Q: A proline on the target, a DinB-like domain-containing protein from Calditrichota, sits among side chains from the second and third helices of a 63-residue minibinder.

The target is: MNEVYRKSLIKNIEENFKDFQSILYSLQQKDSEENRSSSDTLRDFFTTLMAVEEDVFEMRLKKIIDRENPYLPAIIPDKIKRQNYYDDGTLQEVIEKFLEQKKKLIKFLLNVPYGSWEKTGFHEVEGHVTFEEFIRRMIRNDKLNMSQIRDKYIKIDTDK

The starting binder is: MSEEERIKKQAEELSKNPKFNAFGLEAIQIGETNTEKAKEYLEKVIEELEKEDPELAERVKSI

The predicted pose of the binder on its target:
Amino acid sequence: MNEVYRKSLIKNIEENFKDFQSILYSLQQKDSEENRSSSDTLRDFFTTLMAVEEDVFEMRLKKIIDRENPYLPAIIPDKIKRQNYYDDGTLQEVIEKFLEQKKKLIKFLLNVPYGSWEKTGFHEVEGHVTFEEFIRRMIRNDKLNMSQIRDKYIKIDTDK
Amino acid sequence: MSEEERIKKQAEELSKNPKFNAFGLEAIQIGETNTEKAKEYLEKVIEELEKEDPELAERVKSI
Repeated sequence: MNEVYRKSLIKNIEENFKDFQSILYSLQQKDSEENRSSSDTLRDFFTTLMAVEEDVFEMRLKKIIDRENPYLPAIIPDKIKRQNYYDDGTLQEVIEKFLEQKKKLIKFLLNVPYGSWEKTGFHEVEGHVTFEEFIRRMIRNDKLNMSQIRDKYIKIDTDK
Repeated sequence: MSEEERIKKQAEELSKNPKFNAFGLEAIQIGETNTEKAKEYLEKVIEELEKEDPELAERVKSI
């Protein structure tokens, strides 16, 4: 693992953060009635993203740093504790909470030693998986989620 | 269609529910080394999807 590649991965996470900020801006510019009718679904969506980021990605990353080749169980949707992330606030407040969580994760990653990115955990099904691989999955997961939000909840130009 | 390709298509369809993207990605990664375990994992993920989005779960199963 070289420093340039690691920096490029952190840059991708920072770009995902800015893309989620852009999504918040776009949702604020849409028809207020349409945004209101989707608000509960989107709040639930971002609540789930916060739970997945913490319980699937961040938990594994921190275990790999804190232990030598830790056991990492396979996680299924019913094991995600969404209730710990539920918020009665507005959609904007929920998205801002998600962004603050991601900002803290970025600060954590910036403080992870260089050589630690090659450390592994032992995944229940896959065997050995690196810290770097779980970072790549998290980046890809963010991009898929953003694409779905844009396709479903942010109308594109009406010149179609 | 190979089992690995079927797993990828099932994961792609599953990802149409954003709550399930991470689990689809995990299934694909498992399938690169062990397709039987990936199928077992996907079956569990689909069971959870069925509780939240039964129409999508049926489409995933039909692949």

How are its variants judged?

A: Each is compared with the parent, the best design so far. All structures and changes in binding here are computed, not measured.

Q: Are aspartate in place of Asn21, glutamine in place of Ala22 and arginine in place of Gln29 expected to weaken the binder? In helix 2, the originals respectively hydrogen-bond to target Asn145, touch Phe57 and touch Arg137.

A: Yes, predicted binding is far weaker. No reliable pose emerges, so contacts cannot explain the loss.

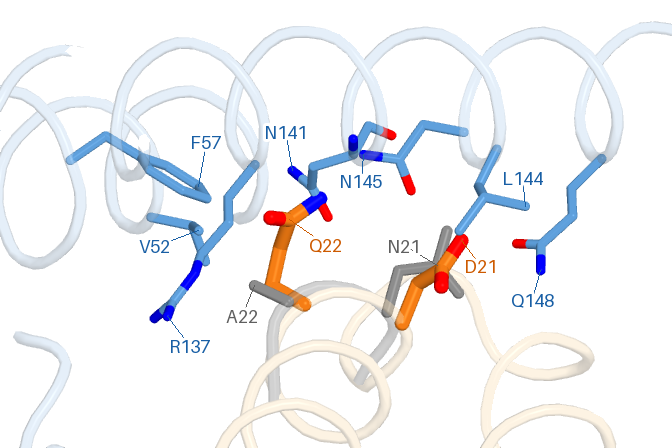
Glutamine in place of Ala22 and aspartate in place of Asn21 are overlaid on the parent's pose, with old side chains gray, new ones orange and target residues, including Phe57 and Asn145, blue. These views use one predicted model apiece and draw its polar contacts as dashes; only those that persist from model to model count as bonds in the text.

Q: How do asparagine in place of Ser15, histidine in place of Lys16 and alanine in place of Leu25 compare? The first two positions, in helix 1, make backbone hydrogen bonds to target Gln148 and Lys152; Leu25 rests against target Arg140, Asn141 and Leu144.

A: The variant probably underperforms the parent. Asn15 and His16 bond to the same partners, but Ala25 only grazes the target and the pose shifts. Lost hydrophobic bulk may contribute.

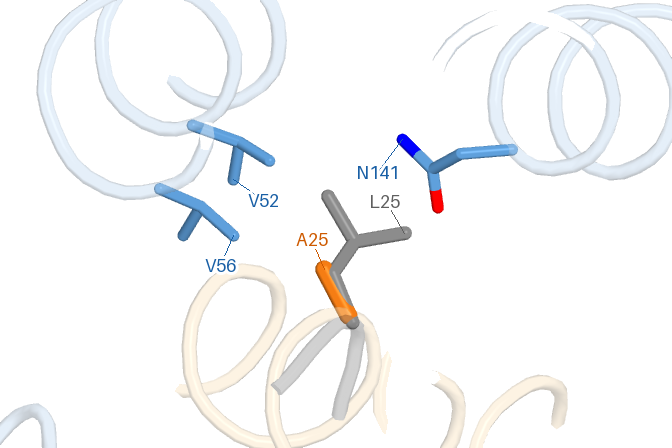
Alanine in place of Leu25 appears with target Val52, Val56 and Asn141, the parent overlaid on the new pose.

Q: Is it predicted to bind less well with serine in place of Pro18, lysine in place of Ala22 and tyrosine in place of Leu25? Loop residue Pro18 touches target Phe45; the others meet Phe57 and the Leu144 patch.

A: Yes, less well, as modelled. The binder shifts: Lys22 pairs with target Asp55, Tyr25 takes over Asn21's bond to target Asn145, and Ser18 makes little contact. The larger side chains may not fit the original arrangement.

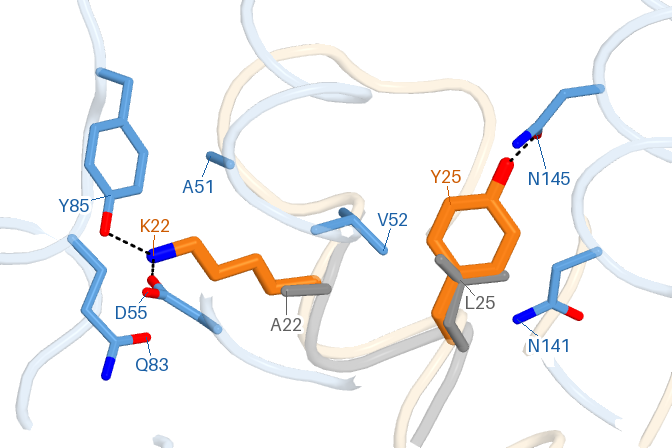
Lysine in place of Ala22 and tyrosine in place of Leu25 appear with target Asp55, Tyr85 and Asn145, the parent overlaid on the new pose.

Q: Would serine in place of Asn21, isoleucine in place of Leu25 and valine in place of Ile63 disrupt modelled binding? Asn21 bonds to target Asn145, Leu25 covers the Leu144 patch, and terminal Ile63 has no lasting contact.

A: No, they greatly enhance predicted binding, and this becomes the parent. Ser21 hydrogen-bonds to both target Asn141 and Asn145, while Ile25 extends its packing to Arg137. These two plausibly matter more than Val63, which stays unengaged, but none is isolated.

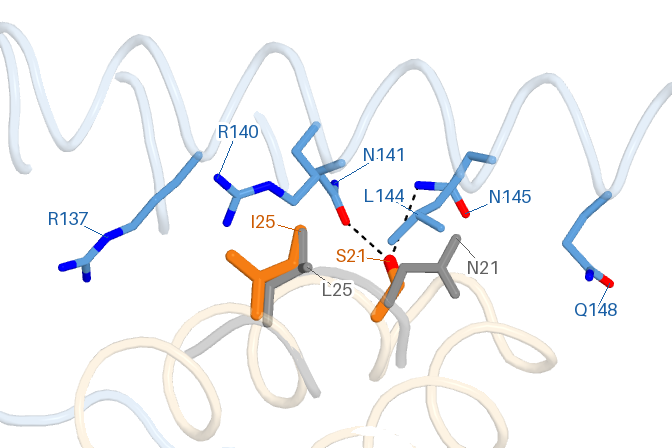
Isoleucine in place of Leu25 and serine in place of Asn21 appear with target Arg137, Asn141, Leu144 and Asn145.

Q: Is the binder expected to be weaker with leucine in place of Ser21, the partner of those two target asparagines?

A: Yes, much weaker in the prediction. Leucine lies against target Asn141, Leu144 and Asn145, but its side chain cannot hydrogen-bond. This spot apparently suits something small and polar.

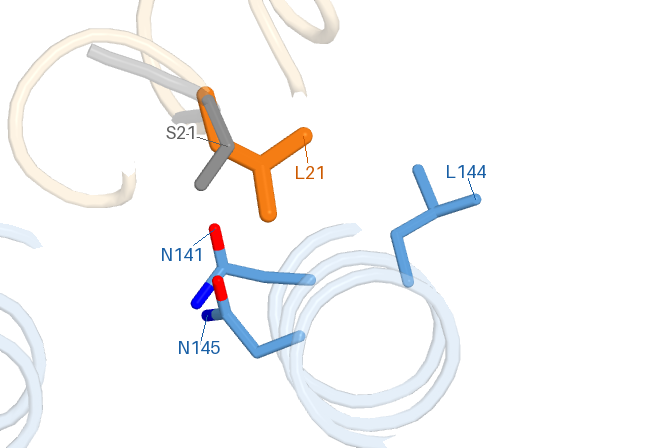
Leucine in place of Ser21 appears with target Asn141, Leu144 and Asn145.

Q: Assess arginine in place of Ser15, alanine in place of Pro18 and lysine in place of Glu48. Ser15 touches target Leu144, Pro18 meets Phe45 and Thr48, and Glu48, in helix 3, lies against Pro77 and the like-charged Asp78.

A: This probably falls short of the parent. Lys48 gains a salt bridge to target Asp78 and Ala18 still meets Phe45, while Arg15 hardly reaches Leu144. Losing proline's rigidity may outweigh the better charge pairing.

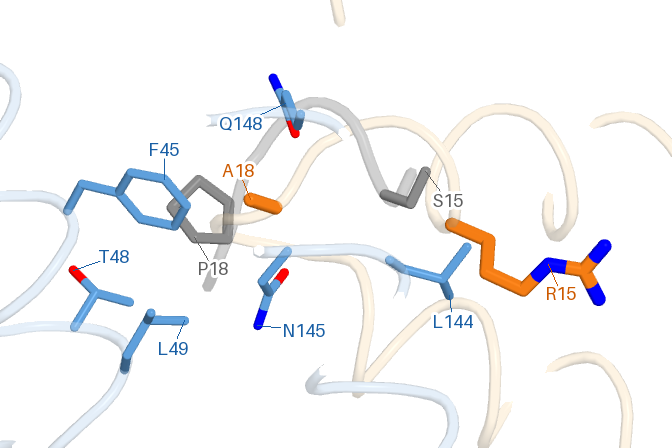
Alanine in place of Pro18 and arginine in place of Ser15 appear with target Phe45, Leu144 and Gln148.

Q: Is it expected to bind less well with aspartate in place of Phe23, leucine in place of Ile25 and methionine in place of Gln29? Phe23, in helix 2, nestles among target Val56, Ile75, Ile76, Pro77 and Ile80; both others touch Arg137.

A: Yes, far less well, by prediction. Asp23 only brushes target Ile75 and Leu25 covers less surface, though Met29 retains Arg137. Putting a charge into a hydrophobic pocket is the likeliest cost.

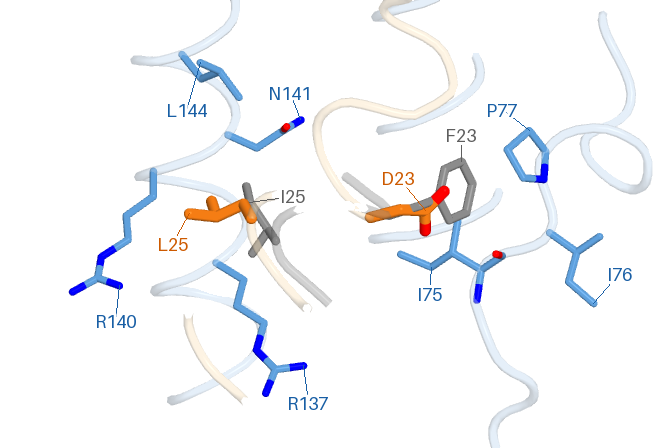
Leucine in place of Ile25 and aspartate in place of Phe23 appear with target Ile75, Pro77, Arg140 and Asn141.

Q: Would glutamate in place of Lys44, a helix 3 residue that skims target Ile76, disrupt predicted binding?

A: No, computed binding improves, and the replacement is carried forward. Glu44 also just skims Ile76, so the contacts do not explain the gain.

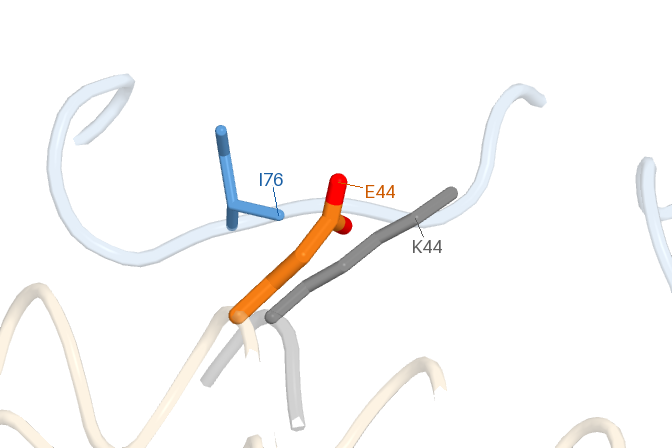
Glutamate in place of Lys44 appears with target Ile76.

Q: Is leucine in place of Phe20, which leans on target Pro77 from helix 2, predicted to make a weaker binder?

A: Yes, it is expected to be far weaker. Leucine still touches Pro77, but binder Ser15 and Ile30 lose contact with target Leu144 and His123. A flat aromatic ring may seat better against proline.

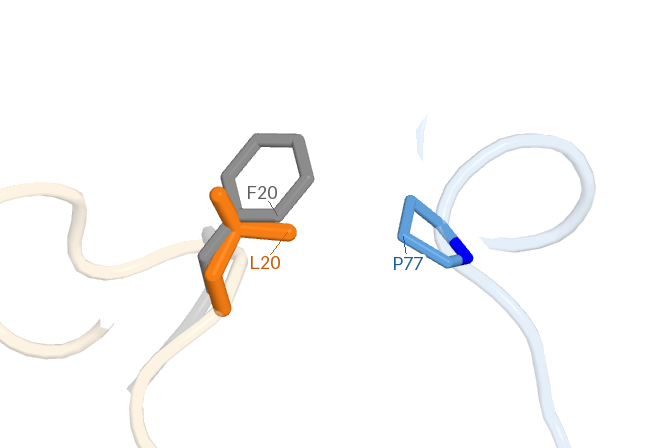
Leucine in place of Phe20 appears with target Pro77.

Q: How does leucine in place of Lys19 compare? This loop lysine lies against target Thr48, Pro77 and Ile80.

A: It probably matches the parent, which stays. Leucine adds contact with target Arg82, which also forms a salt bridge with binder Glu52. Packing lost elsewhere may offset this.

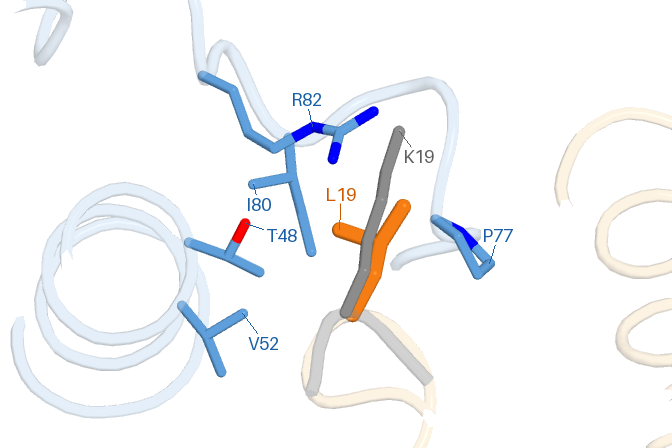
Leucine in place of Lys19 appears with target Thr48, Pro77, Ile80 and Arg82.

Q: Is it predicted to bind less well with tyrosine in place of Phe20, asparagine in place of Gln29 and leucine in place of helix 3's Lys37? The originals touch target Pro77, Arg137 and Val125, respectively.

A: No, about as well in the model, and the parent stands. Each keeps its partner, and Asn29 adds a hydrogen bond to Arg137. Tyrosine plausibly serves because it preserves the ring.

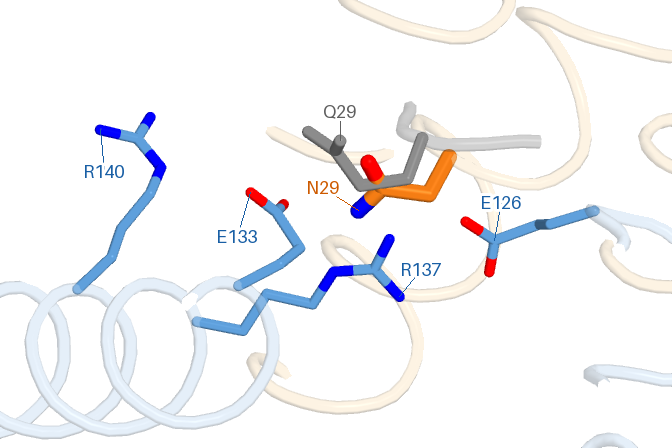
Asparagine in place of Gln29 appears with target Glu126, Glu133, Arg137 and Arg140.

Q: Would the same replacements at 20 and 29 disrupt computed binding alongside methionine in place of Glu48, which touches target Pro77 near Asp78?

A: No, predicted binding looks undisturbed, and the parent is retained. Met48 keeps target Pro77 and Asn29 keeps Arg137, while Tyr20 only grazes Arg82. Removing the like-charge pairing brings no evident benefit in this combination.

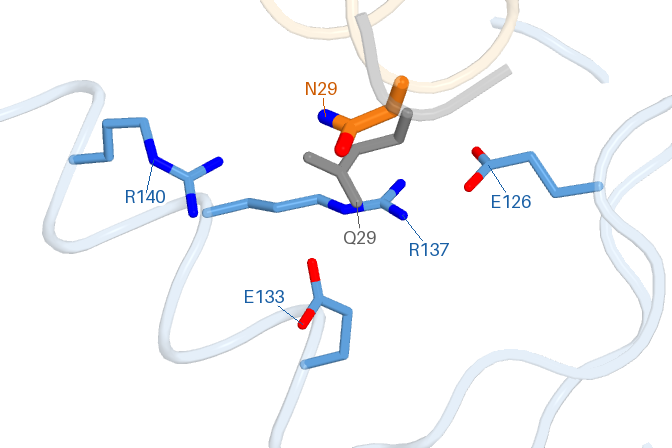
Asparagine in place of Gln29 is drawn with target residues including Arg137 and Arg140.

Q: Is predicted binding weaker with glutamine in place of Glu26, serine in place of Val45 and aspartate in place of Glu48? Glu26, in helix 2, forms a salt bridge with target Arg60 and a hydrogen bond with His123; the others touch Pro77.

A: Yes, far weaker, as computed. The binder adopts a different pose, with Gln26 by target Phe45 and Asp48 on Leu144. Losing the salt bridge and the valine's packing together may unseat it.

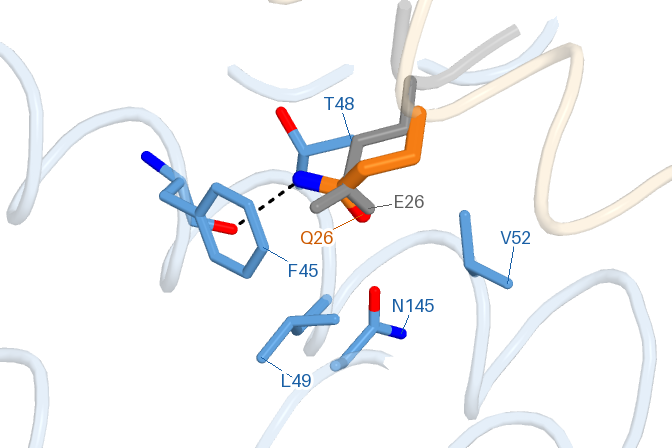
Glutamine in place of Glu26 appears with target Phe45, Thr48 and Leu49, the parent overlaid on the new pose.

Q: Evaluate methionine in place of Gln10, leucine in place of Lys19 and alanine in place of Gln29. Gln10, in helix 1, has no stable contact; Lys19 meets target Thr48, Pro77 and Ile80, and Gln29 meets Arg137.

A: This probably outperforms the parent, and succeeds it. Leu19 and binder Glu52 again engage target Arg82, while Met10 stays unengaged and Ala29 scarcely reaches the target. Since Leu19 alone is neutral, the gain seems to need one or both companions, for reasons the contacts leave unclear.

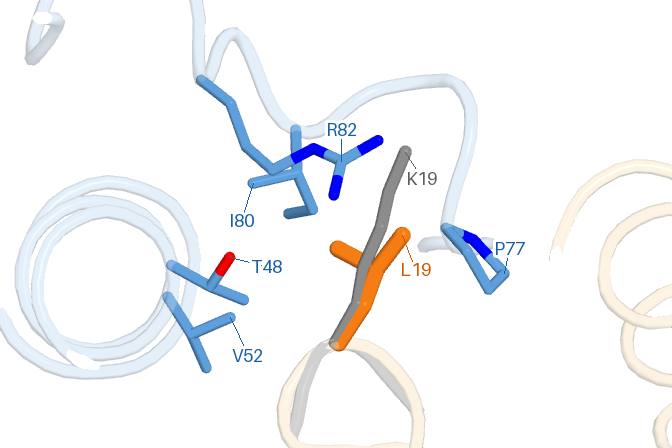
Leucine in place of Lys19 is drawn with target Thr48, Val52, Pro77, Ile80 and Arg82.

Q: Is it expected to bind less well with tyrosine in place of Pro18, methionine in place of Phe20 and tryptophan in place of Phe23? The originals meet target Phe45, Pro77 and the pocket around Ile75, respectively.

A: Yes, the predicted loss is large. Tyr18 hydrogen-bonds to target Asp44, Met20 retains Pro77, and Trp23 bonds to Ile75's backbone but misses Val56. The new bonds may not repay a missing ring at 20 and an altered pocket fit.

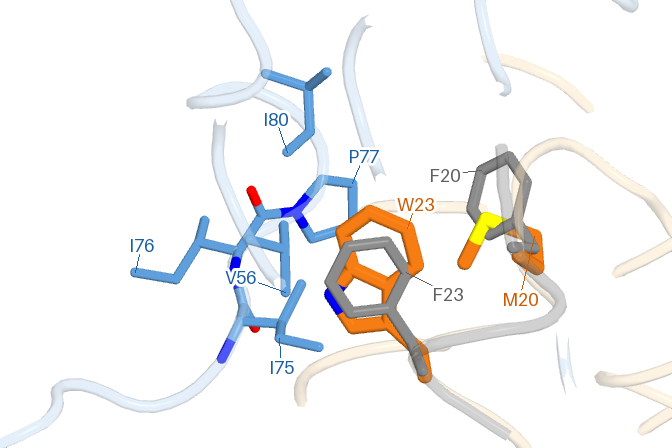
Tryptophan in place of Phe23 and methionine in place of Phe20 appear with target Val56, Ile75 and Pro77.

Q: Would methionine in place of Phe20, threonine in place of Ala22 and valine in place of Phe23 disrupt predicted binding? Both rings touch target Pro77, while Ala22 touches Phe57 and makes a backbone hydrogen bond to Asn141.

A: Yes, modelled binding is severely disrupted. The pose changes, with Thr22 on target Val52 and neither Met20 nor Val23 holding a contact. The rings likely help set the binder's orientation.

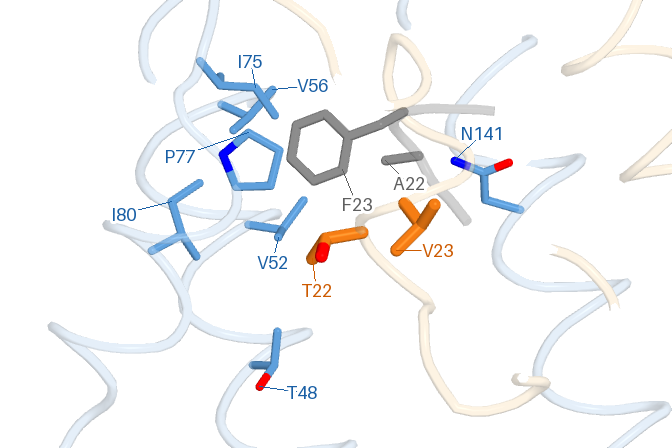
Valine in place of Phe23 and threonine in place of Ala22 appear with target Val52, Ile75 and Pro77.

Q: Are isoleucine in place of Leu19, tyrosine in place of Ile25 and lysine in place of Ala29 expected to weaken it? Leu19 touches target Thr48, Pro77, Ile80 and Arg82; Ile25 covers Arg137, Arg140, Asn141 and Leu144; Ala29 grazes Glu126 and Arg137.

A: Yes, predicted binding is much weaker. Ile19 loses target Pro77 and Ile80, and Tyr25 loses Asn141 and Leu144, although Lys29 rests against Glu126 and Arg137. Poorer shape matching at 19 and 25 is a plausible cause.

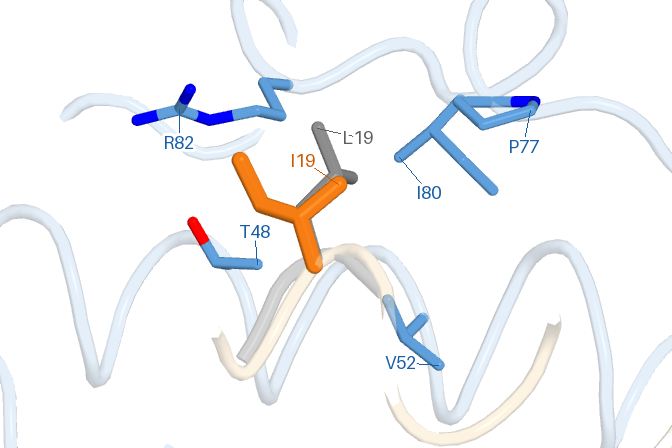
Isoleucine in place of Leu19 appears with target Thr48, Pro77, Ile80 and Arg82.

Q: Which design comes out best overall?

A: The one carrying Met10, Leu19, Ser21, Ile25, Ala29, Glu44 and Val63. It is predicted to bind far better than the start, with a confidently modelled interface.

Its sequence is: MSEEERIKKMAEELSKNPLFSAFGIEAIAIGETNTEKAKEYLEEVIEELEKEDPELAERVKSV

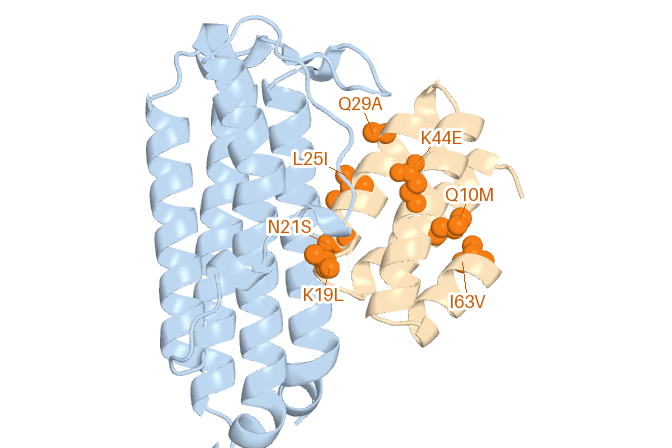
The final complex shows the target in pale blue and the binder in pale orange, with side chains that differ from the start as orange spheres.

Q: What does this target want from a binder?

A: The predictions favor an interface built on helix 2, with an aromatic ring at 20 against target Pro77 and phenylalanine at 23 in the neighboring hydrophobic pocket. They favor a small hydrogen-bonding side chain at 21, facing target Asn141 and Asn145. Binder Pro18, a small Ala22, an aliphatic Ile25 and an acidic Glu26 paired with target Arg60 also look worth keeping, although their evidence, like Phe23's, comes from combined replacements.

Toward the edges, glutamate is preferred to lysine at binder position 44, while 19, 29, 37 and 48 tolerate some change. The predictions disfavor leucine at 20 or 21, and combinations that enlarge 22, replace Phe23, or put alanine or tyrosine at 25, even when new hydrogen bonds or salt bridges appear.